# Mutating a minibinder against a viral eIF4E

The target was eukaryotic translation initiation factor 4E (eIF4E) from a viral metagenome.

Target sequence: MADTTQFKGIWTLWYFNPKKTDWSLTNYEKVADITNADQFWTIIRAIPKDAIECGYFFFMRKGVRPIWEVPENEHGGSWSKKIATKDIHEIALDLMVHAATEAILTSRGETFVGVSTSPKGDFNIVKLWNTNTSMNSRALLNTEMKMTITDDVVYTPHNKRGAGGGGGGGASSYRGGGGGYRGGRR

Starting binder: MKLYGNENISYETHLQILKVGIFMTDGEITEEEVEEITEEEIKEAADYFEVNEDVIRMAVAKVLERLRQ

The two are predicted to dock like this:
Amino acid sequence: MADTTQFKGIWTLWYFNPKKTDWSLTNYEKVADITNADQFWTIIRAIPKDAIECGYFFFMRKGVRPIWEVPENEHGGSWSKKIATKDIHEIALDLMVHAATEAILTSRGETFVGVSTSPKGDFNIVKLWNTNTSMNSRALLNTEMKMTITDDVVYTPHNKRGAGGGGGGGASSYRGGGGGYRGGRR
Amino acid sequence: MKLYGNENISYETHLQILKVGIFMTDGEITEEEVEEITEEEIKEAADYFEVNEDVIRMAVAKVLERLRQ
């Protein structure tokens, strides 16, 4: 009795090994294309907790590459939130459920294209990707998700100003193992 | 002919980019603090948000413009 509840769309789970320094698409592993709840839970149960804590994952609509510089993403942006490493596994799975069930945005759901998680050493960054920077309010985000929507949820456009190149999705530069970003002036 | 969405980004969003990405504060920031933002800080904020550095530079410019009014 598999749960064959069909998702409205097809979703691709991608993995990028954080030890890689070349962000070309060839270094992203397509883990699976997912069309229904049974496929989703089968794949999700197979992902170790520490893989999500320590690696890059992208849960994207099929056909949307996990690279912000590509044509389908370059005119969009994302909401970012810092998540404690101890919480990222639960938060990421909940966000993927909400993505697959079209429940990330409370309106204009067609602009939403994916969820990503990035390891930053002492914490992880969650990004919720969309294709339309005019739809940038955190008020659009579903408040029933396990991720709390607070003032530290920040929207950034990807903003490729006609430049011919850049890094891959998730990170534009290698930071060299485990350290957080600089704490700055606080 | 700007087809990218920077013009769609509110002042409040530019301000939050700096507060979270550079200053790590929910408090007010001053014109002097914004003027003192370094290239390294811009790069680190862009790495944090995983966006083009010009996103951070635009936020700096917009916040500074407002603070000087």

Every structure and outcome here was computed, with a model's prediction standing in for an assay.

## F23->L + E41->D + N52->D + M58->Q

This mutant was predicted to bind far worse than the starting design, which remained the template for further mutations. The model could not place it reliably. Of the four binder residues, only E41 in helix 3 had made a firm contact, a salt bridge to the target's R182. Aspartate keeps the charge with less reach, but the loss could not be assigned to one mutation.

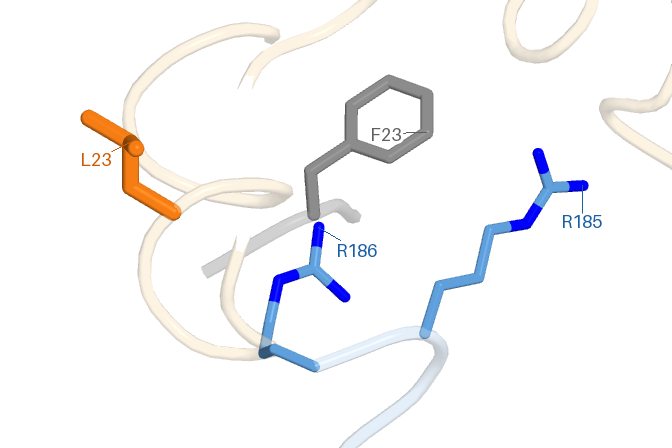
F23->L near target R185 and R186, with the mutant overlaid on the template's pose (old side chain gray, new one orange, target residues blue). These views use one predicted model apiece and draw its polar contacts as dashes; only those that persist from model to model count as bonds in the text.

## I9->E + F23->W + E36->N + V51->Q

The model rated this mutant much less likely to bind and found no dependable pose. Two hydrophobic loop residues had turned polar: I9, which had packed on the target's Y155 and P157, and V51, which had lain against its H158. A carboxylate facing two rings was one plausible cost.

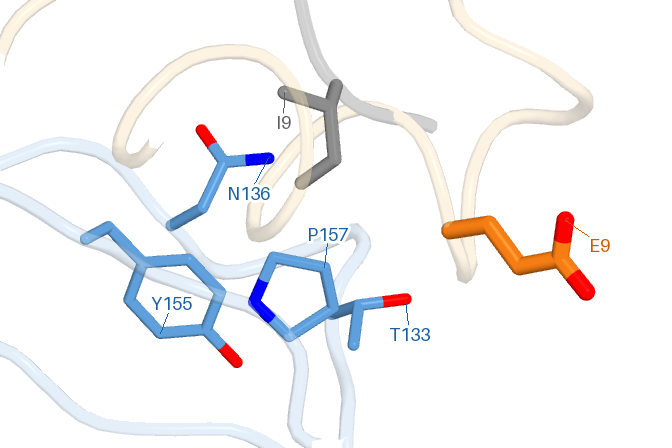
I9->E overlaid on the template's pose, with target T133, N136, Y155 and P157.

## E36->Y + D47->G

Predicted binding was worse with this pair. Glycine in helix 3 kept D47's backbone hydrogen bond to the target's K120 but gave up the salt bridge to its R175, and may have loosened the helix. Y36 gained a backbone hydrogen bond to target R185 as the binder shifted, evidently without compensating.

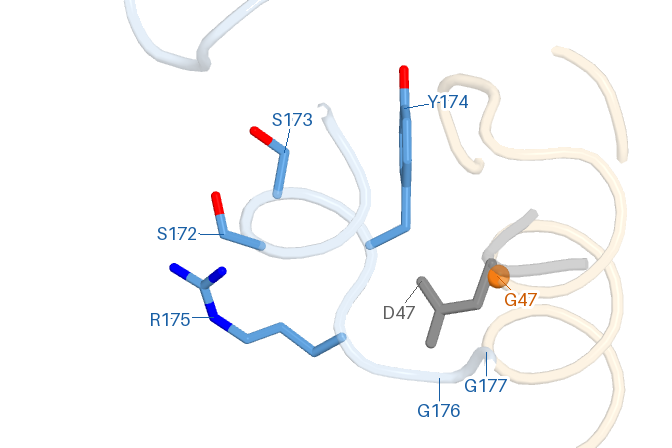
D47->G beside the target segment from S172 to G177.

## N6->L + M24->K + T25->S + E41->D

Binding was predicted to be far worse, and the mutant's position was uncertain. The three loop residues had made only glancing contacts or none, while E41->D shortened a salt-bridging side chain. K24 may have been repelled by the target's arginine-rich tail, although no structure could show this.

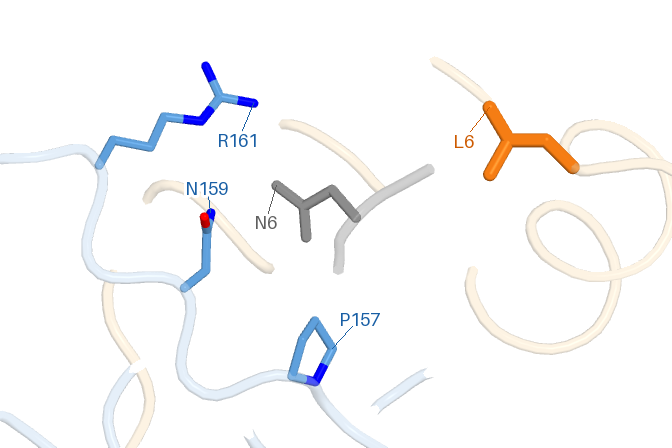
N6->L near target P157, N159 and R161, overlaid on the template's pose.

## E33->Q + E44->W

These mutations made binding much less likely, by the model, and left no convincing complex. The binder's E33 in helix 2 and E44 in helix 3 had only grazed target R185 and R175, respectively. Such light contacts hardly explained the drop, though removing two acids could have reduced attraction to the basic tail.

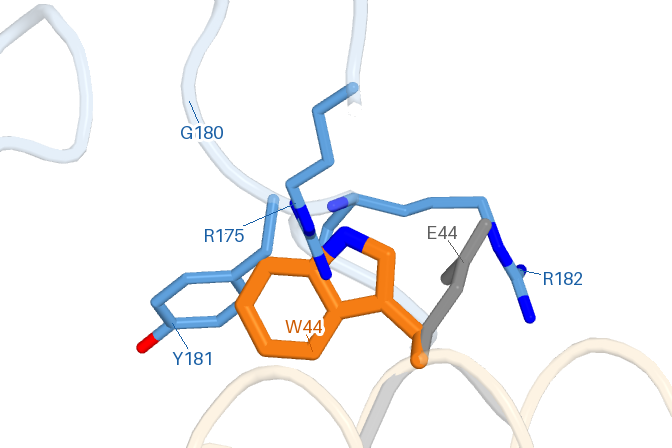
E44->W overlaid on the template's pose, with target R175, G180, Y181 and R182.

## L3->Y + T13->N + M24->D + E41->D

This mutant was predicted to bind better and became the template. In helix 1, T13 had packed on the target's Y155, whereas N13 hydrogen-bonded to that residue's backbone. In the following loop, M24 had lacked a steady partner, and D24 now formed a salt bridge with target R185.

The pose shifted, D41 paired with target R186 instead of R182, and Y3 made no lasting contact. The new polar interactions probably helped, though none was tested alone. E41->D, present in two earlier losses, was evidently tolerable here.

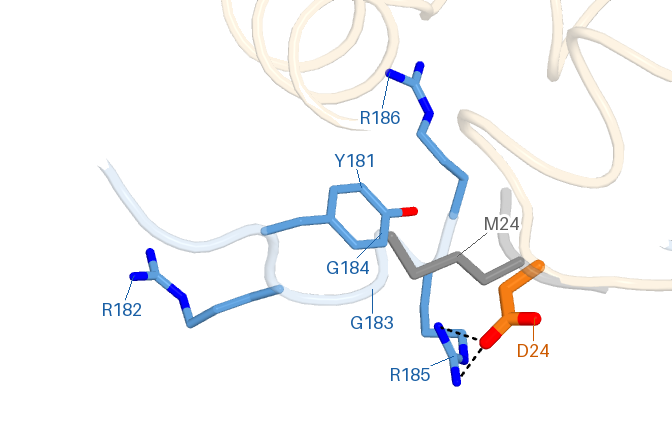
M24->D beside the target segment from Y181 to R186.

## V20->E + E50->Q + E53->L + D54->P

The prediction was for far worse binding. The binder's E50, in the loop after helix 3, had hydrogen-bonded to target S118, paired with K120 and made a backbone bond to K127. Neutral Q50 had only a backbone bond to target W68. In helix 1, E20 lost valine's packing on target D152 and V154, perhaps repelled by the aspartate.

L53 and P54 in helix 4 found new contacts, but the binder moved and its N8 lost contact with target T133 and S134.

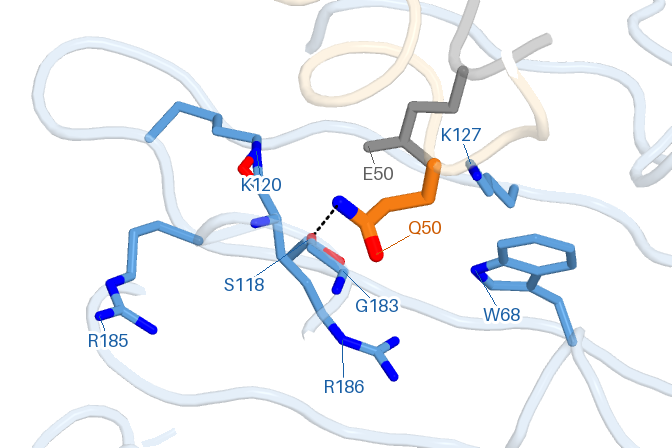
E50->Q with target residues including W68, S118, K120 and K127.

## Y48->W + F49->H + N52->Y

By the model, this mutant was less likely to bind. At the end of helix 3, Y48 had packed on the target's K82, F123, I125 and Y181, and tryptophan kept only the first two. H49 retained the backbone bond to target K127 but lost phenylalanine's packing on V154 and T156, perhaps being too polar. New contacts from Y52 to target W68 and K160 did not make up the difference.

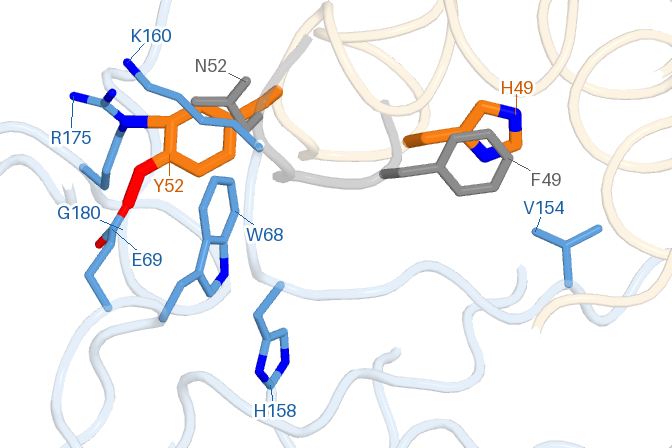
N52->Y and F49->H with target residues including W68, V154, H158 and K160.

## I22->F + F23->N + E50->R

This combination was predicted to bind far worse, with no trustworthy placement. The binder's I22 and F23, late in helix 1, had only brushed the target's tail. The more obvious suspect was R50, which put a positive charge where glutamate had sat against target K120 and K127.

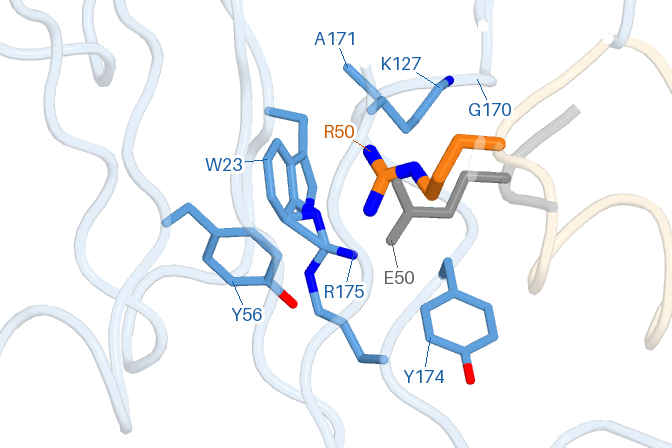
E50->R with target residues including Y56, K127, Y174 and R175.

## I22->L + I37->M + N52->D + D54->E

The model predicted worse binding. The binder's L22, M37 and E54 lost their predecessors' faint contacts. In the loop before helix 4, D52 gained a hydrogen bond to target N159 but lost asparagine's packing on Y174. The salt bridge from binder D41 to target R186 also disappeared. No single loss stood out as the cause.

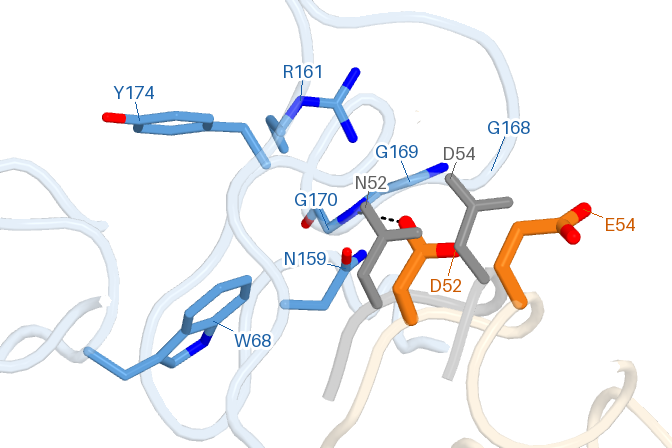
N52->D and D54->E with target residues including W68, N159, R161 and Y174.

## Y3->L + N13->T + D24->L + R66->K

Predicted binding fell sharply, and the model could not settle on a pose. The mutations removed N13's hydrogen bond to the backbone of target Y155 and D24's salt bridge to target R185. Since binder positions 3 and 66 had no steady contacts, those two polar losses were the likelier explanation.

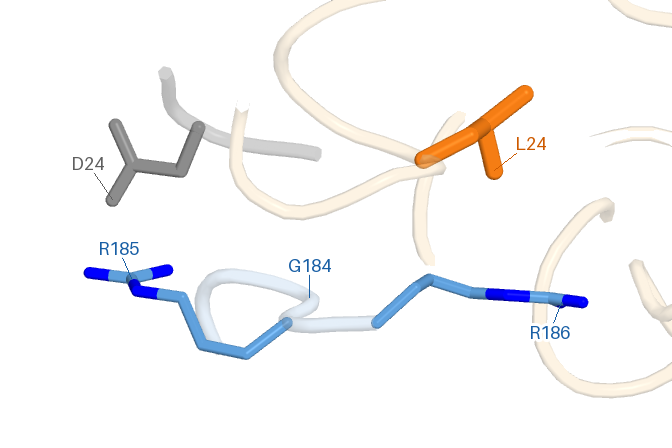
D24->L overlaid on the template's pose, beside target G184, R185 and R186.

## D41->A + Y48->N

The double mutant was far less likely to bind, by the model, and adopted a different pose. Both mutations lay in helix 3. A41 could not pair with target R186 and instead touched target A46. N48 kept none of tyrosine's contacts, suggesting that a small amide could not cover the surface around target K82 and I125.

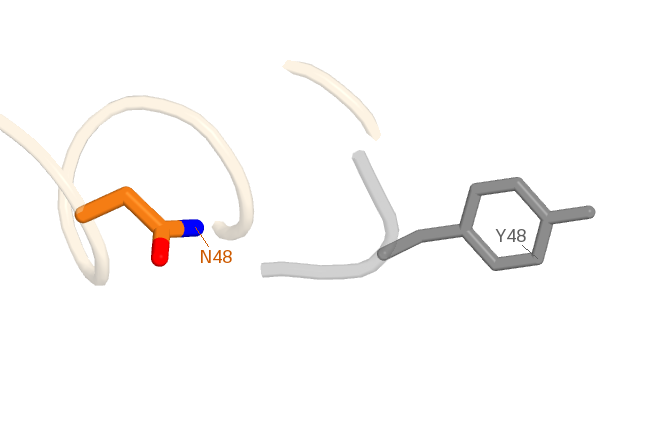
Y48->N with the old binder overlaid on the new pose and no target residue close enough to draw.

## I9->E + D41->G

This pair was predicted to bind worse. The binder's E9 lost isoleucine's packing on target Y155 and P157, and G41 lost the salt bridge to R186. As the pose shifted, binder N8 also left target T133 and S134, while V51 and N52 gained contacts with target H158. Hydrophobic packing at position 9 may have steadied the amino-terminal loop.

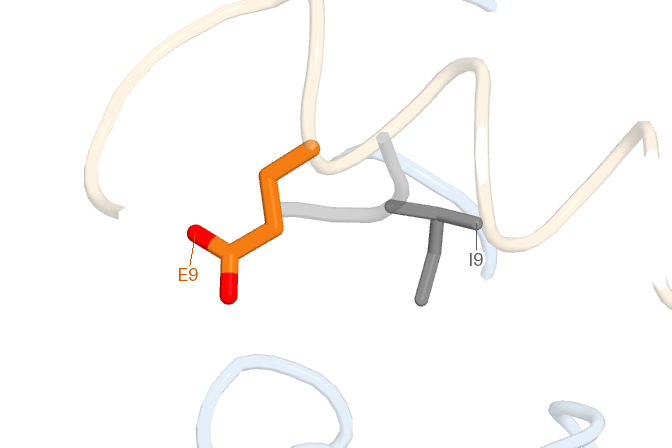
I9->E with the old binder overlaid on the new pose and no target residue within drawing range.

## N8->S + G21->R + D47->N + F49->M

The model expected far worse binding and offered no reliable arrangement. The binder's N8 had hydrogen-bonded to target T133, which the shorter serine might not reach. M49 removed the ring that had packed on target V154 and T156. R21 and N47 also made the binder more positive near a basic tail, so several causes were possible.

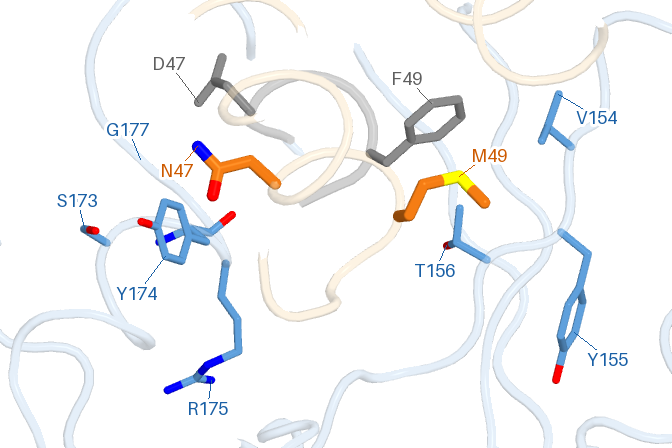
D47->N and F49->M overlaid on the template's pose, with target residues including V154, T156 and R175.

## I9->L + V60->S

This mutant was more likely to bind, by the model, and took over as the template. The contacts did not explain the gain. Binder L9 stayed on target P157 but lost steady contact with Y155, position 60 in helix 4 had no steady partner before or after, and the salt bridge from D41 to target R186 dropped out. Leucine did preserve the hydrophobic character that glutamate had removed.

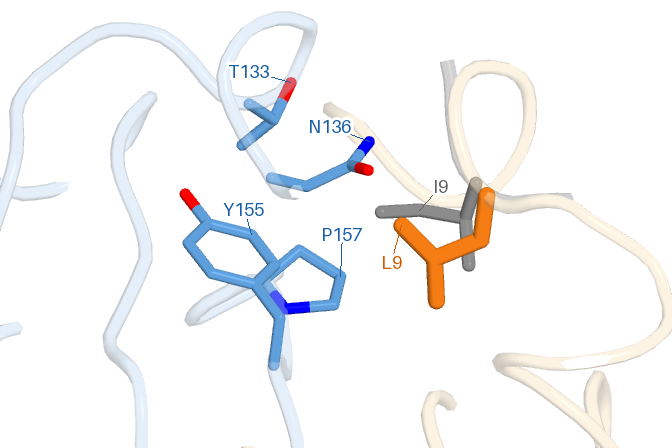
I9->L with target T133, N136, Y155 and P157.

## Q16->R + G21->L + E28->D

Better binding was predicted, and all three mutations were carried into the template. In helix 1, R16 kept glutamine's hydrogen bond to the backbone of target D151 and packed on that acidic residue instead of V154. Where G21 had made no steady contact, leucine packed on target V154 and formed a backbone hydrogen bond to Y181. D28, in a loop, had no partner.

The binder's aromatics rearranged too: F49 moved from target V154 and T156 to I125, and Y48 traded target F123 for K120 and G178. L21 plausibly filled a gap, but its contribution was not isolated.

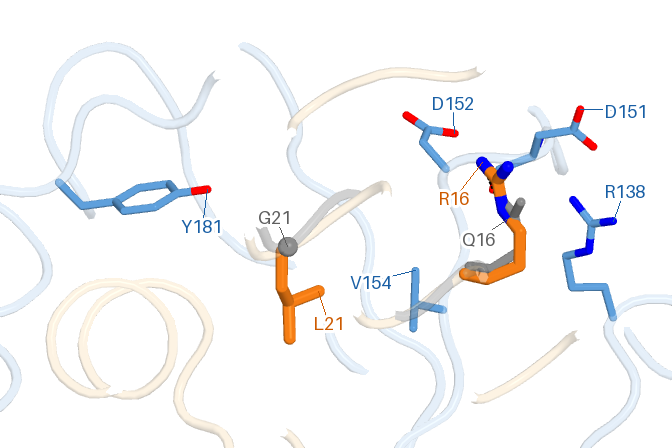
Q16->R and G21->L with target R138, D151, D152, V154 and Y181.

## F23->E + E36->D

This mutant was predicted to bind far worse. The binder's F23 had by now packed on target R185, and E23 made no steady contact despite its complementary charge. D36 lost a marginal contact with target R186. The pose shifted, pulling binder I17 and V20 off target V154, so the ring may have helped to seat helix 1.

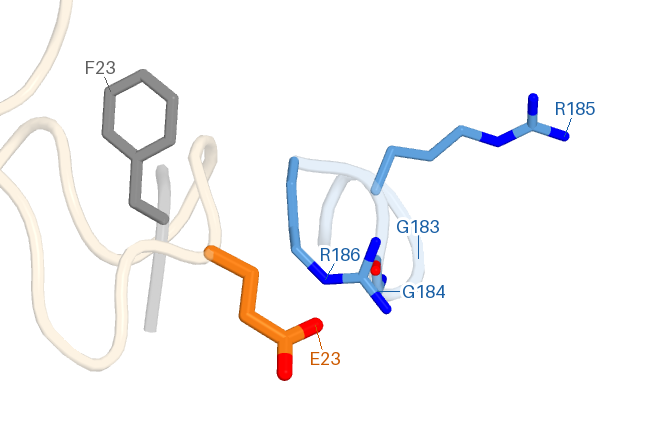
F23->E beside target G183, G184, R185 and R186.

## N13->T + F23->Q

Binding became much less likely, by the model, and no credible pose emerged. Both mutations changed contacts of helix 1: N13 had bonded to the backbone of target Y155, and F23 had rested on target R185. Either could have mattered, as both positions had been changed in earlier losses.

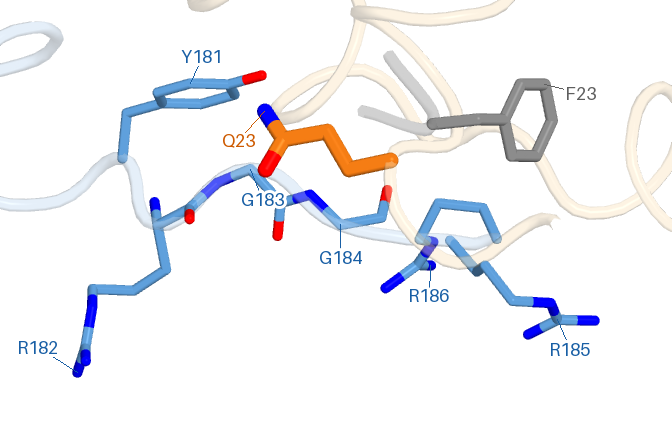
N13->T's companion mutation F23->Q overlaid on the template's pose, beside target Y181 to R186.

## The resulting design

The best design was the template established by Q16->R + G21->L + E28->D. It also carried L3->Y + I9->L + T13->N + M24->D + E41->D + V60->S. It was predicted to bind far better than the starting binder, with a confidently modelled interface.

Final binder: MKYYGNENLSYENHLRILKVLIFDTDGDITEEEVEEITEEDIKEAADYFEVNEDVIRMASAKVLERLRQ

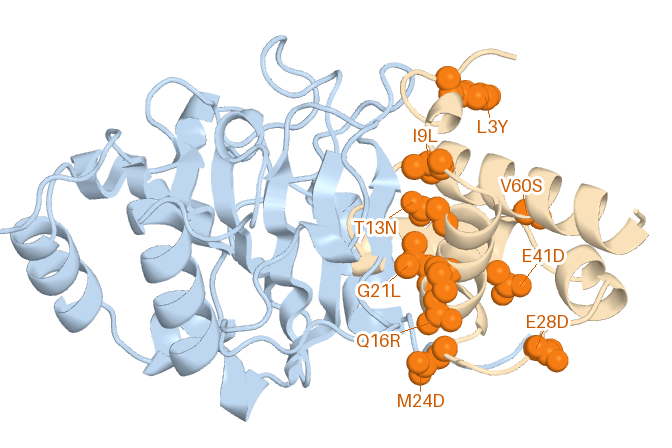
The whole final complex, with the target pale blue, the binder pale orange and side chains that differ from the start as orange spheres.

## What this target wants

The predictions favored hydrophobic cover along the target's V154 to P157, supplied by binder L9, I17, V20, L21, V51 and V55. Polar side chains bordered it, with binder N8 bonding to target T133, N13 to the backbone of Y155, and R16 to the backbone of D151.

At a second patch, they favored the binder's Y48 and F49 against target I125 and Y181, followed by an acidic E50 reaching target S118 and K120. The arginine-rich tail seemed to suit binder F23 and acids at positions 24 and 41. Its contacts varied between models, however, and D24 finally lay on target G183 and G184 without a salt bridge, so individual pairings there deserved less trust.

The predictions argued against glutamate at binder positions 9 and 20, loss of the acid at 50, and replacement of F23, Y48 or F49. Because every mutant combined several mutations, these preferences remained inferences, firmest where different combinations agreed.